# Side-chain edits in a minibinder against RNA polymerase subunit sigma-24

The target was RNA polymerase subunit sigma-24 from Eubacteriales, possibly a single domain of it.

Target sequence: MDSCSEAYSRFLSGDKDAMTEIIIGYRDGLLLFLKGIVGDIYIAEDIMEQTFMLLAIKKPRDKGGSSFKTWLYTIARNLAIDYLRKKRRSNEVDIETIGEIWNDENLLEEKYIKKEEQILIRRAMNNLRNEYRQVLWLSYFEEMSNKEISKVMKKSIRSVEAMLYRAKKALREELEKEGINGVND

Starting binder: ESKFEKFIRALRELRRSSRNGNREDTREELEEIADEVKKEGLSEEDRFILLIRALIFFPVDIVDDVFFKLV

Co-folded model of the target and the binder:
């Protein structure tokens, strides 16, 4: 059980230190997840900021039925998808114009992901379809169940199961192209 | 632009400039911002908002000194 699930309840009851715990606990993983959606670390940081500030200022209450982590990732993903939709409506279609990934992301990745083989896996995921990157991140690095992922991505549990199967196959093919054999997740 | 809003902008500008900078320079600039925040007598709520934005923008080990100065 994530200790931060109680932290938000404490924050809503007036314990401001609880929000500090939430941000410290979730910042790095959420940032990497968001970067995988929007492709730009600065935009991902802005969306992460919007997510945490929504919680800190508006103090919304979850309707229940999911963990705080699942709910947090749902809010953040919604904001990221809204950004992508707004970008498309402005006729700005270059989602991947930002060049080389900055050193800050490599340091963040290495801090958050402790196993070297998992770092290689995450980097191979960058060559996959956007939704494949999301479902693999949520499943492997955030260790969410298919039910939790279905809430975050707003898909049926069966759709998540099928997508995860295809995403794992695509990941294996990508790792084989790069000469990385024997990694089975 | 209020002084609170100027501090928010200063934190965002530091985040942007720190992208290719070293950690010691970032820490020093963050401490300077925190010192100015302390001098301005902002409300407890405004100082809290600045703290959480700093935690969002920067690694926690850099922010720890800023936290003590803002409280």
């Amino acid at each position: 059980m994530d200790s931060c699930s109680e932290a938000y309840s404490r924050f809503l009851s007036g314990d401001k230190d609880a929000m500090t715990e939430i941000i410290i606990g979730y910042r790095d993983g959420l940032l990497l997840f968001l970067k995988g959606i929007v492709g730009d670390i600065y935009i991902a940081e802005d969306i992460m900021e919007q997510t945490f500030m929504l919680l800190a200022i508006k103090k919304p209450r979850d309707k229940g039925g999911s963990s705080f982590k699942t709910w947090l990732y749902t809010i953040a993903r919604n904001l990221a998808i809204d950004y992508l939709r707004k970008k498309r409506r402005s006729n700005e279609v270059d989602i991947e114009t930002i060049g080389e990934i900055w050193n800050d992301e490599n340091l963040l990745e290495e801090k958050y992901i402790k196993k070297e083989e998992q770092i290689l896996i995450r980097r191979a995921m960058n060559n996959l379809r956007n939704e494949y990157r999301q479902v693999l991140w949520l499943s492997y690095f955030e260790e969410m169940s298919n039910k939790e992922i279905s809430k975050v991505m707003k898909k049926s549990i069966r759709s998540v199961e099928a997508m995860l199967y295809r995403a794992k196959k695509a990941l294996r093919e990508e790792l084989e192209k790069e000469g990385i054999n024997g990694v089975n997740d | 632009e209020s002084k609170f809003e100027k501090f928010i902008r200063a934190l965002r500008e530091l985040r942007r400039s720190s992208r290719n900078g070293n950690r010691e320079d970032t820490r020093e600039e963050l401490e300077e911002i925190a010192d100015e925040v302390k001098k301005e007598g902002l409300s407890e709520e405004d100082r809290f908002i600045l703290l959480i934005r700093a935690l969002i923008f920067f690694p926690v080990d850099i922010v720890d000194d800023v936290f003590f100065k803002l409280v």

All structures and binding effects described here were computed, and none was measured.

## Helix 1 and the middle of helix 3

With the binder edits R19G, F57Y and F58Y, the complex was predicted to be less stable. Glycine removed the helix 1 side chain that had rested on target Y42. Binder Y57, in helix 3, hydrogen-bonded to target E49, and Y58, in the following loop, made a backbone hydrogen bond to target R27, but binder I56 lost its packing against target I23 and M53. No single edit could be blamed. The starting binder remained the template, meaning the best design so far and the basis for the next.

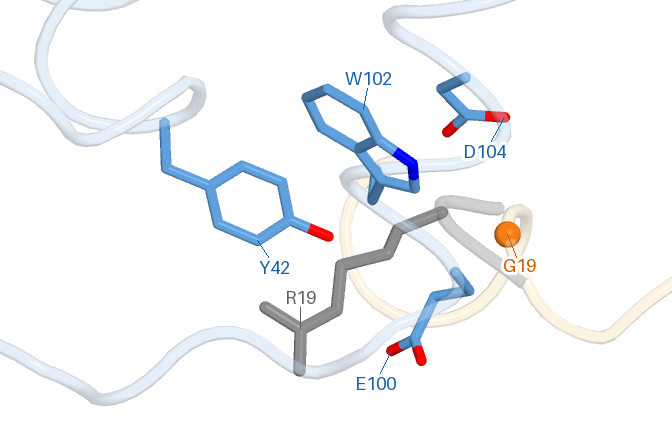
R19G near target Y42, E100 and D104, with the old side chain in gray, the new one in orange and target residues in blue. Here and below, any dashes link polar atoms that lie close in one sampled model; the text goes by what most predictions agree on, which may be fewer bonds.

Variant I52L was modelled as an improved binder and became the template. In helix 3, isoleucine had touched target I23 and M53; leucine kept both and added target M19 and T20. Leucine branches farther from the backbone, which probably let the same nonpolar bulk cover more of this patch.

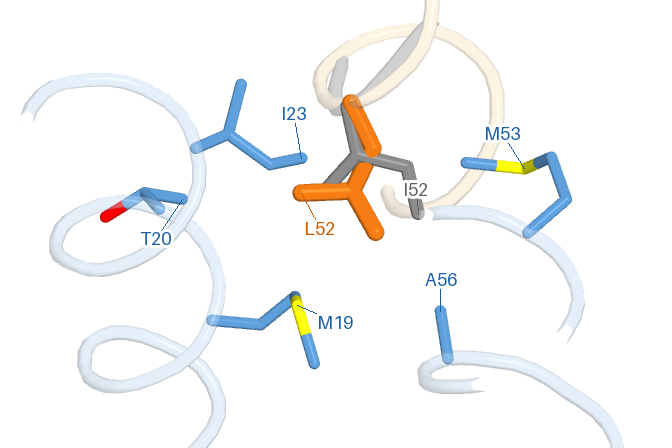
I52L among target M19, T20, I23 and M53.

The predicted effect of I56Y was much weaker binding. This helix 3 isoleucine had nestled against target I23, E49 and F52, with a backbone hydrogen bond to target R27. With tyrosine, the binder docked differently, placing the ring against target R27, M48, I101 and W102. The original site presumably could not accommodate it.

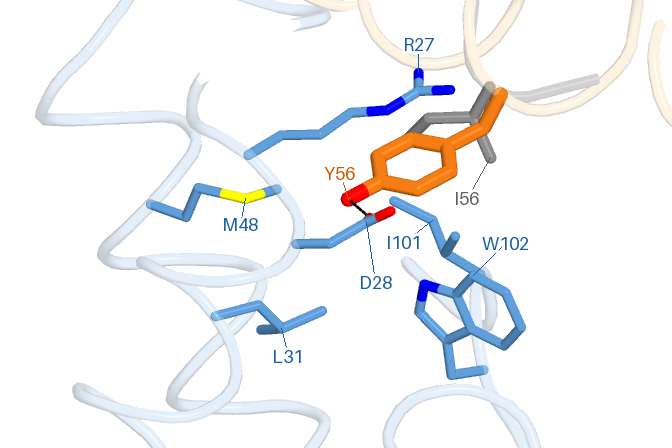
I56Y with target R27, M48, I101 and W102, the old binder overlaid on the new pose.

In the R19Y variant, predicted recognition of the target was better, and the edit was kept. In the template, R19 had contacted target I41, Y42 and N103 and formed a salt bridge with target E45. Tyrosine lay against target Y42 and E45 and hydrogen-bonded to the latter. A ring with a polar tip may suit this aromatic and acidic patch better than a flexible charged chain.

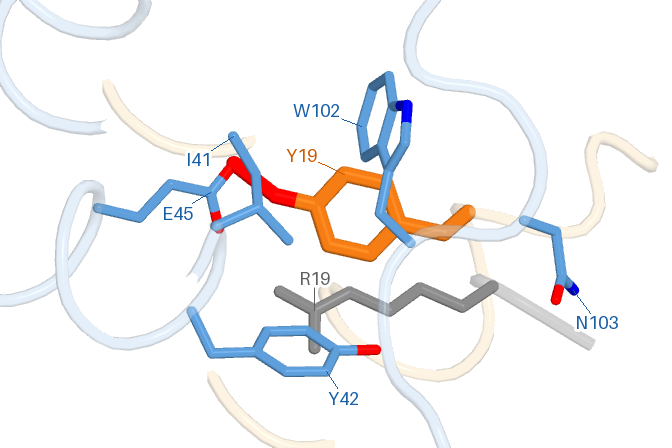
R19Y beside target I41, Y42 and E45.

Once the binder acquired L52F and F58Q, the complex was expected to be far less stable. No reliable binding arrangement emerged, so the new contacts were unknown. Phenylalanine might have overfilled the leucine site around target M19, T20, I23 and M53, but the loop edit near target R27 could also have been responsible.

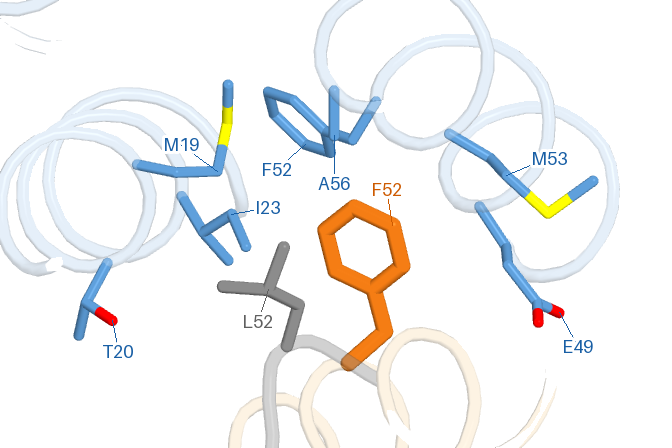
L52F with target M19, T20, I23 and M53.

Variant L52V behaved in the predictions as a severely compromised binder. Valine still touched target I23 and M53 but no longer reached M19 or T20. Both valine and isoleucine branch next to the backbone and missed that pair, and valine's smaller size probably added to the cost.

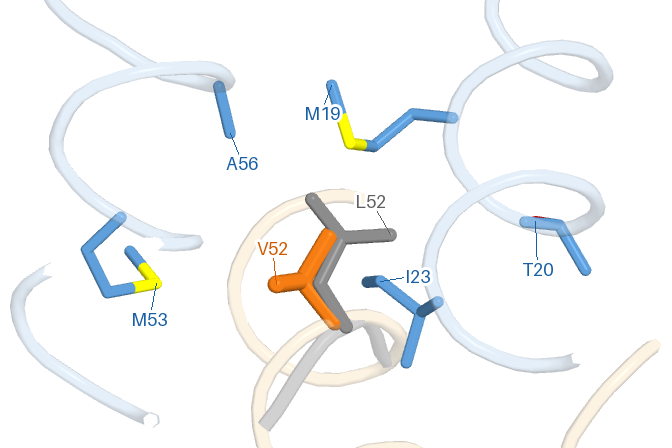
L52V facing target M19, T20, I23 and M53.

## Around target E49 and M53

The computed effect of Y19T, L51A and R53F together was far weaker binding, and the binder could not be placed with any certainty. The edits removed the ring lying on target Y42, shortened a helix 3 leucine that only grazed target T20, and took away the helix 3 arginine paired with target E49. Losing the ring or the charge seemed the likelier cause, though the effects were not separable.

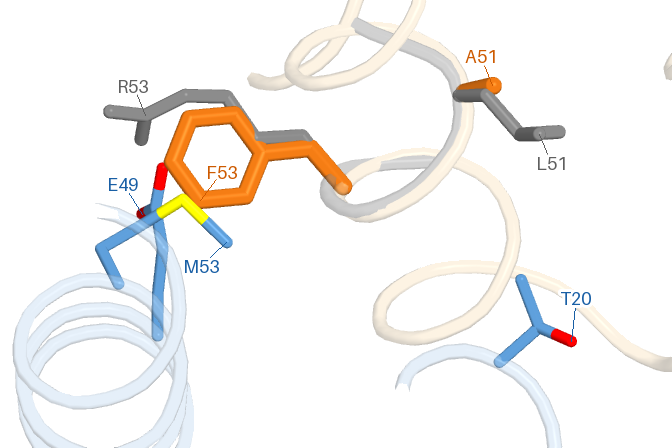
R53F and L51A near target T20, E49 and M53, with the variant superimposed on the earlier design's pose.

With F57M, modelled recognition of the target was poorer. Phenylalanine had packed against target E49, whereas methionine only brushed it and target R27. Binder I56 regained a backbone hydrogen bond to that arginine, apparently without compensating. A flat ring may cover the carbon portion of a glutamate better than a flexible chain does.

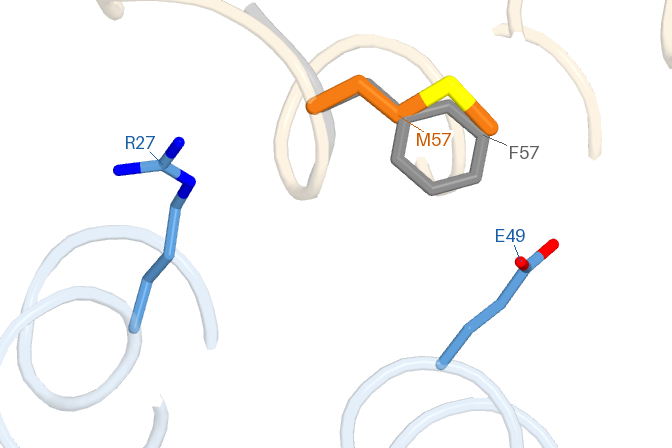
F57M next to target R27 and E49.

When the binder took on I49L and V60R, the predicted complex was more stable, and both edits entered the template. In helix 3, I49 had only skimmed the target, while L49 settled against target M53 and I57. In helix 4, R60 touched target I24 just as valine had. Binder Y19 also picked up target I41 and L107, although binder L52 lost target M53. Closer packing at position 49 was a plausible explanation, but neither edit was tried alone.

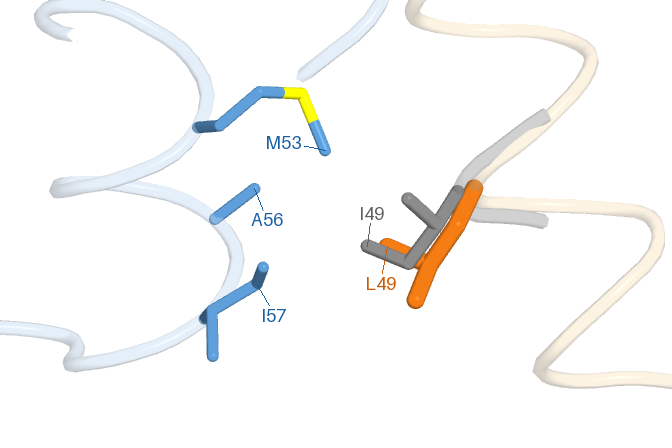
I49L alongside target M53, A56 and I57.

Variant R53H came out as a compromised binder in the computation. Histidine still lay against target M53, but a hydrogen bond and packing replaced the salt bridge to target E49, and binder L49 lost its contact with target M53. Shorter and mostly neutral, histidine was probably a poor substitute for arginine opposite a carboxylate.

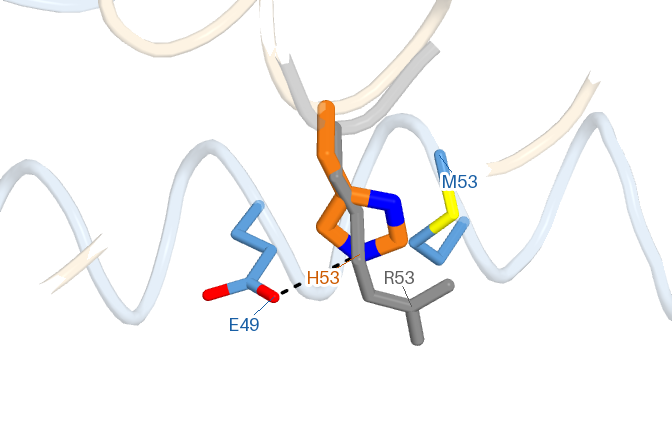
R53H opposite target E49 and M53.

## The binder's N-terminus

The expected effect of S2T was binding neither stronger nor weaker, so the template kept serine. Neither residue made a lasting target contact from this terminal loop, which fitted the neutral result.

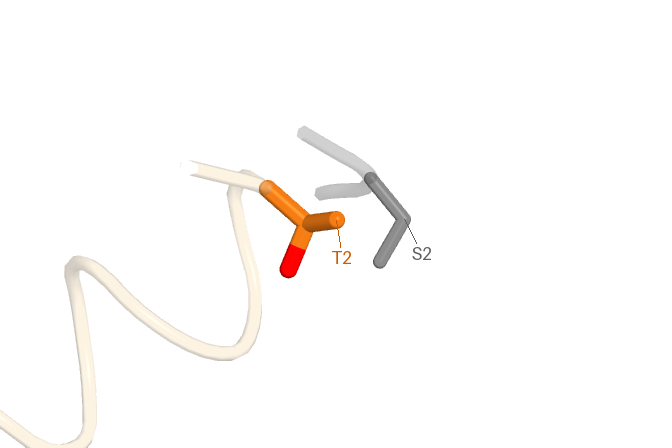
S2T, with no target residue near enough to draw.

## The flanks of the interface and the surrounding surface

In the variant with L55D and F57H, predicted recognition was far poorer. Binder L55, in helix 3, had covered target T20 and I24; aspartate instead hydrogen-bonded to target T20 and made a backbone hydrogen bond to target R27. Binder H57 hardly reached target E45 and E49. The binder shifted, and its R15 and Y19 lost packing contacts. The new polar bonds apparently could not replace nonpolar coverage, though each edit's share was unknown.

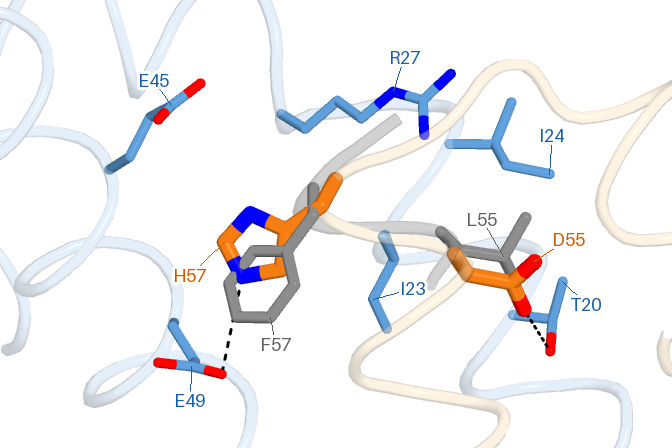
L55D and F57H with target T20, I24, R27, E45 and E49.

Given R15E, the complex was computed to be much less stable. This helix 1 arginine had formed salt bridges with target E45 and D46. Glutamate gave up both and put a negative charge beside target E45. Repulsion probably disturbed the next turn too, since binder Y19 lost packing against target I41, E45 and L107.

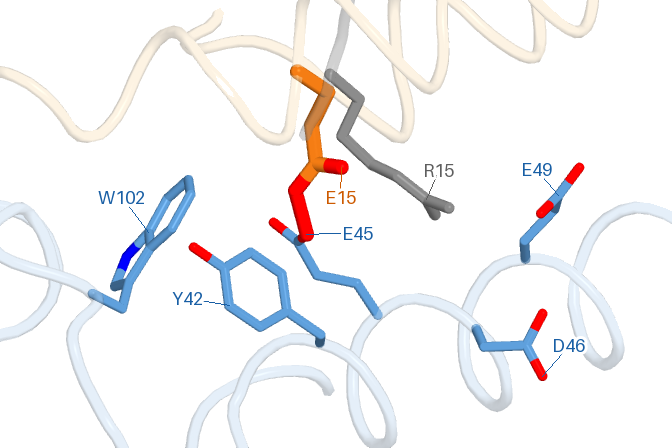
R15E near target Y42, E45, D46 and E49.

Variant F58E was predicted to be a badly compromised binder. The loop phenylalanine had made only glancing contact with target R27, and glutamate gained a backbone hydrogen bond there, so the local contacts did not explain the drop. Elsewhere, binder L55 lost target I24 and binder I56 lost its bond to target R27. The ring may have helped position the end of helix 3.

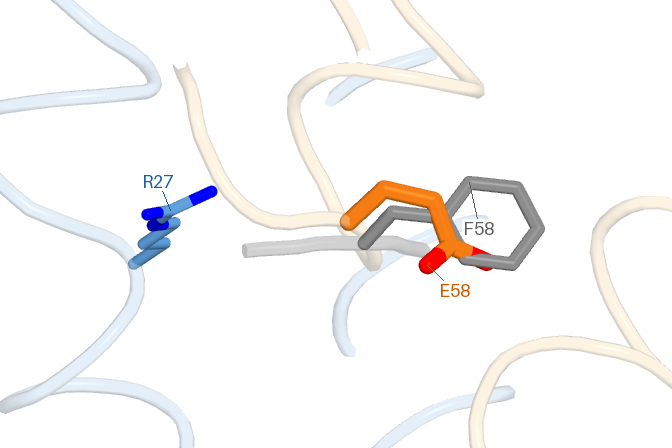
F58E beside target R27.

The predicted effect of K6Q, N20T and F68K was stronger binding, and all three edits were carried forward. Binder positions 6 and 20 in helix 1 and 68 in helix 4 had no persistent target contact before or after. Binder F58 gained a backbone hydrogen bond to target R27, while binder Y19 lost target L107. These changes did not clearly account for the gain, and no one edit could be credited.

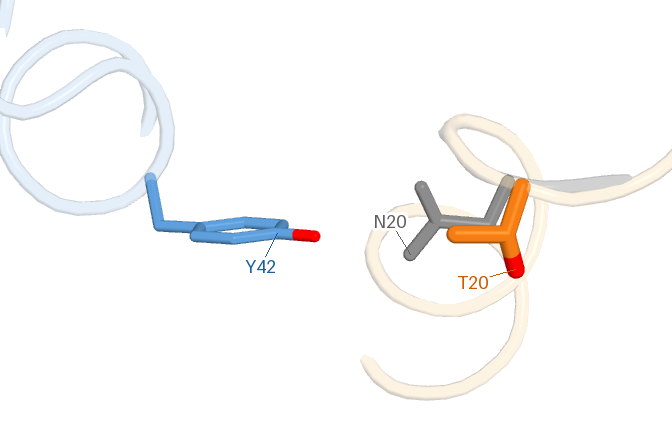
The binder edit N20T with target Y42.

## The interface as a whole

That design was the best overall and was predicted to bind far better than the start, with a confidently modelled interface. It carried K6Q, R19Y, N20T, I49L, I52L, V60R and F68K.

Final binder: ESKFEQFIRALRELRRSSYTGNREDTREELEEIADEVKKEGLSEEDRFLLLLRALIFFPRDIVDDVFKKLV

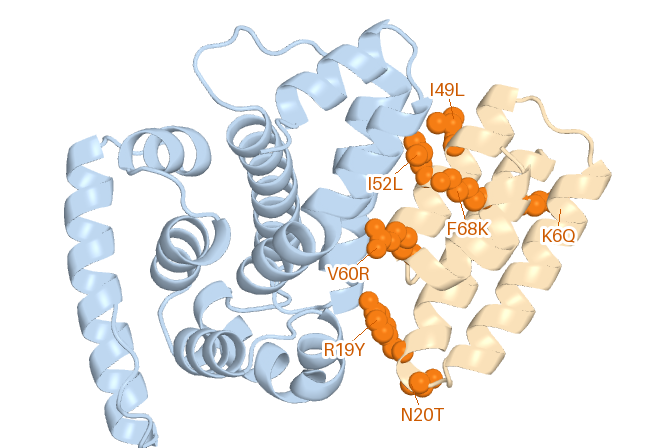
The whole final complex, with the target in pale blue, the binder in pale orange and side chains that differ from the start as orange spheres.

The predictions favored a closely fitted nonpolar face on binder helix 3: leucine at 52 against target M19, T20 and I23, isoleucine at 56 against target I23 and F52, and phenylalanine at 57 over target E49. Leucines at binder positions 49 and 55 extended that face, though their support came only from combined edits.

Opposite the target's acidic residues, the models preferred arginine at binder positions 15 and 53, paired with target E45 and E49. At binder position 19 they favored tyrosine, lying on target I41 and Y42 and hydrogen-bonding to target E45. Binder R12 paired with target E49, binder E45 with target K16, and binder F48 rested on target F11 and K16, but none of these three was varied.

The predictions argued against shrinking binder position 52, putting a bulky ring at 56, exchanging the ring at 57 for a flexible chain, weakening the positive charge at 53, and placing glutamate at 15 or 58.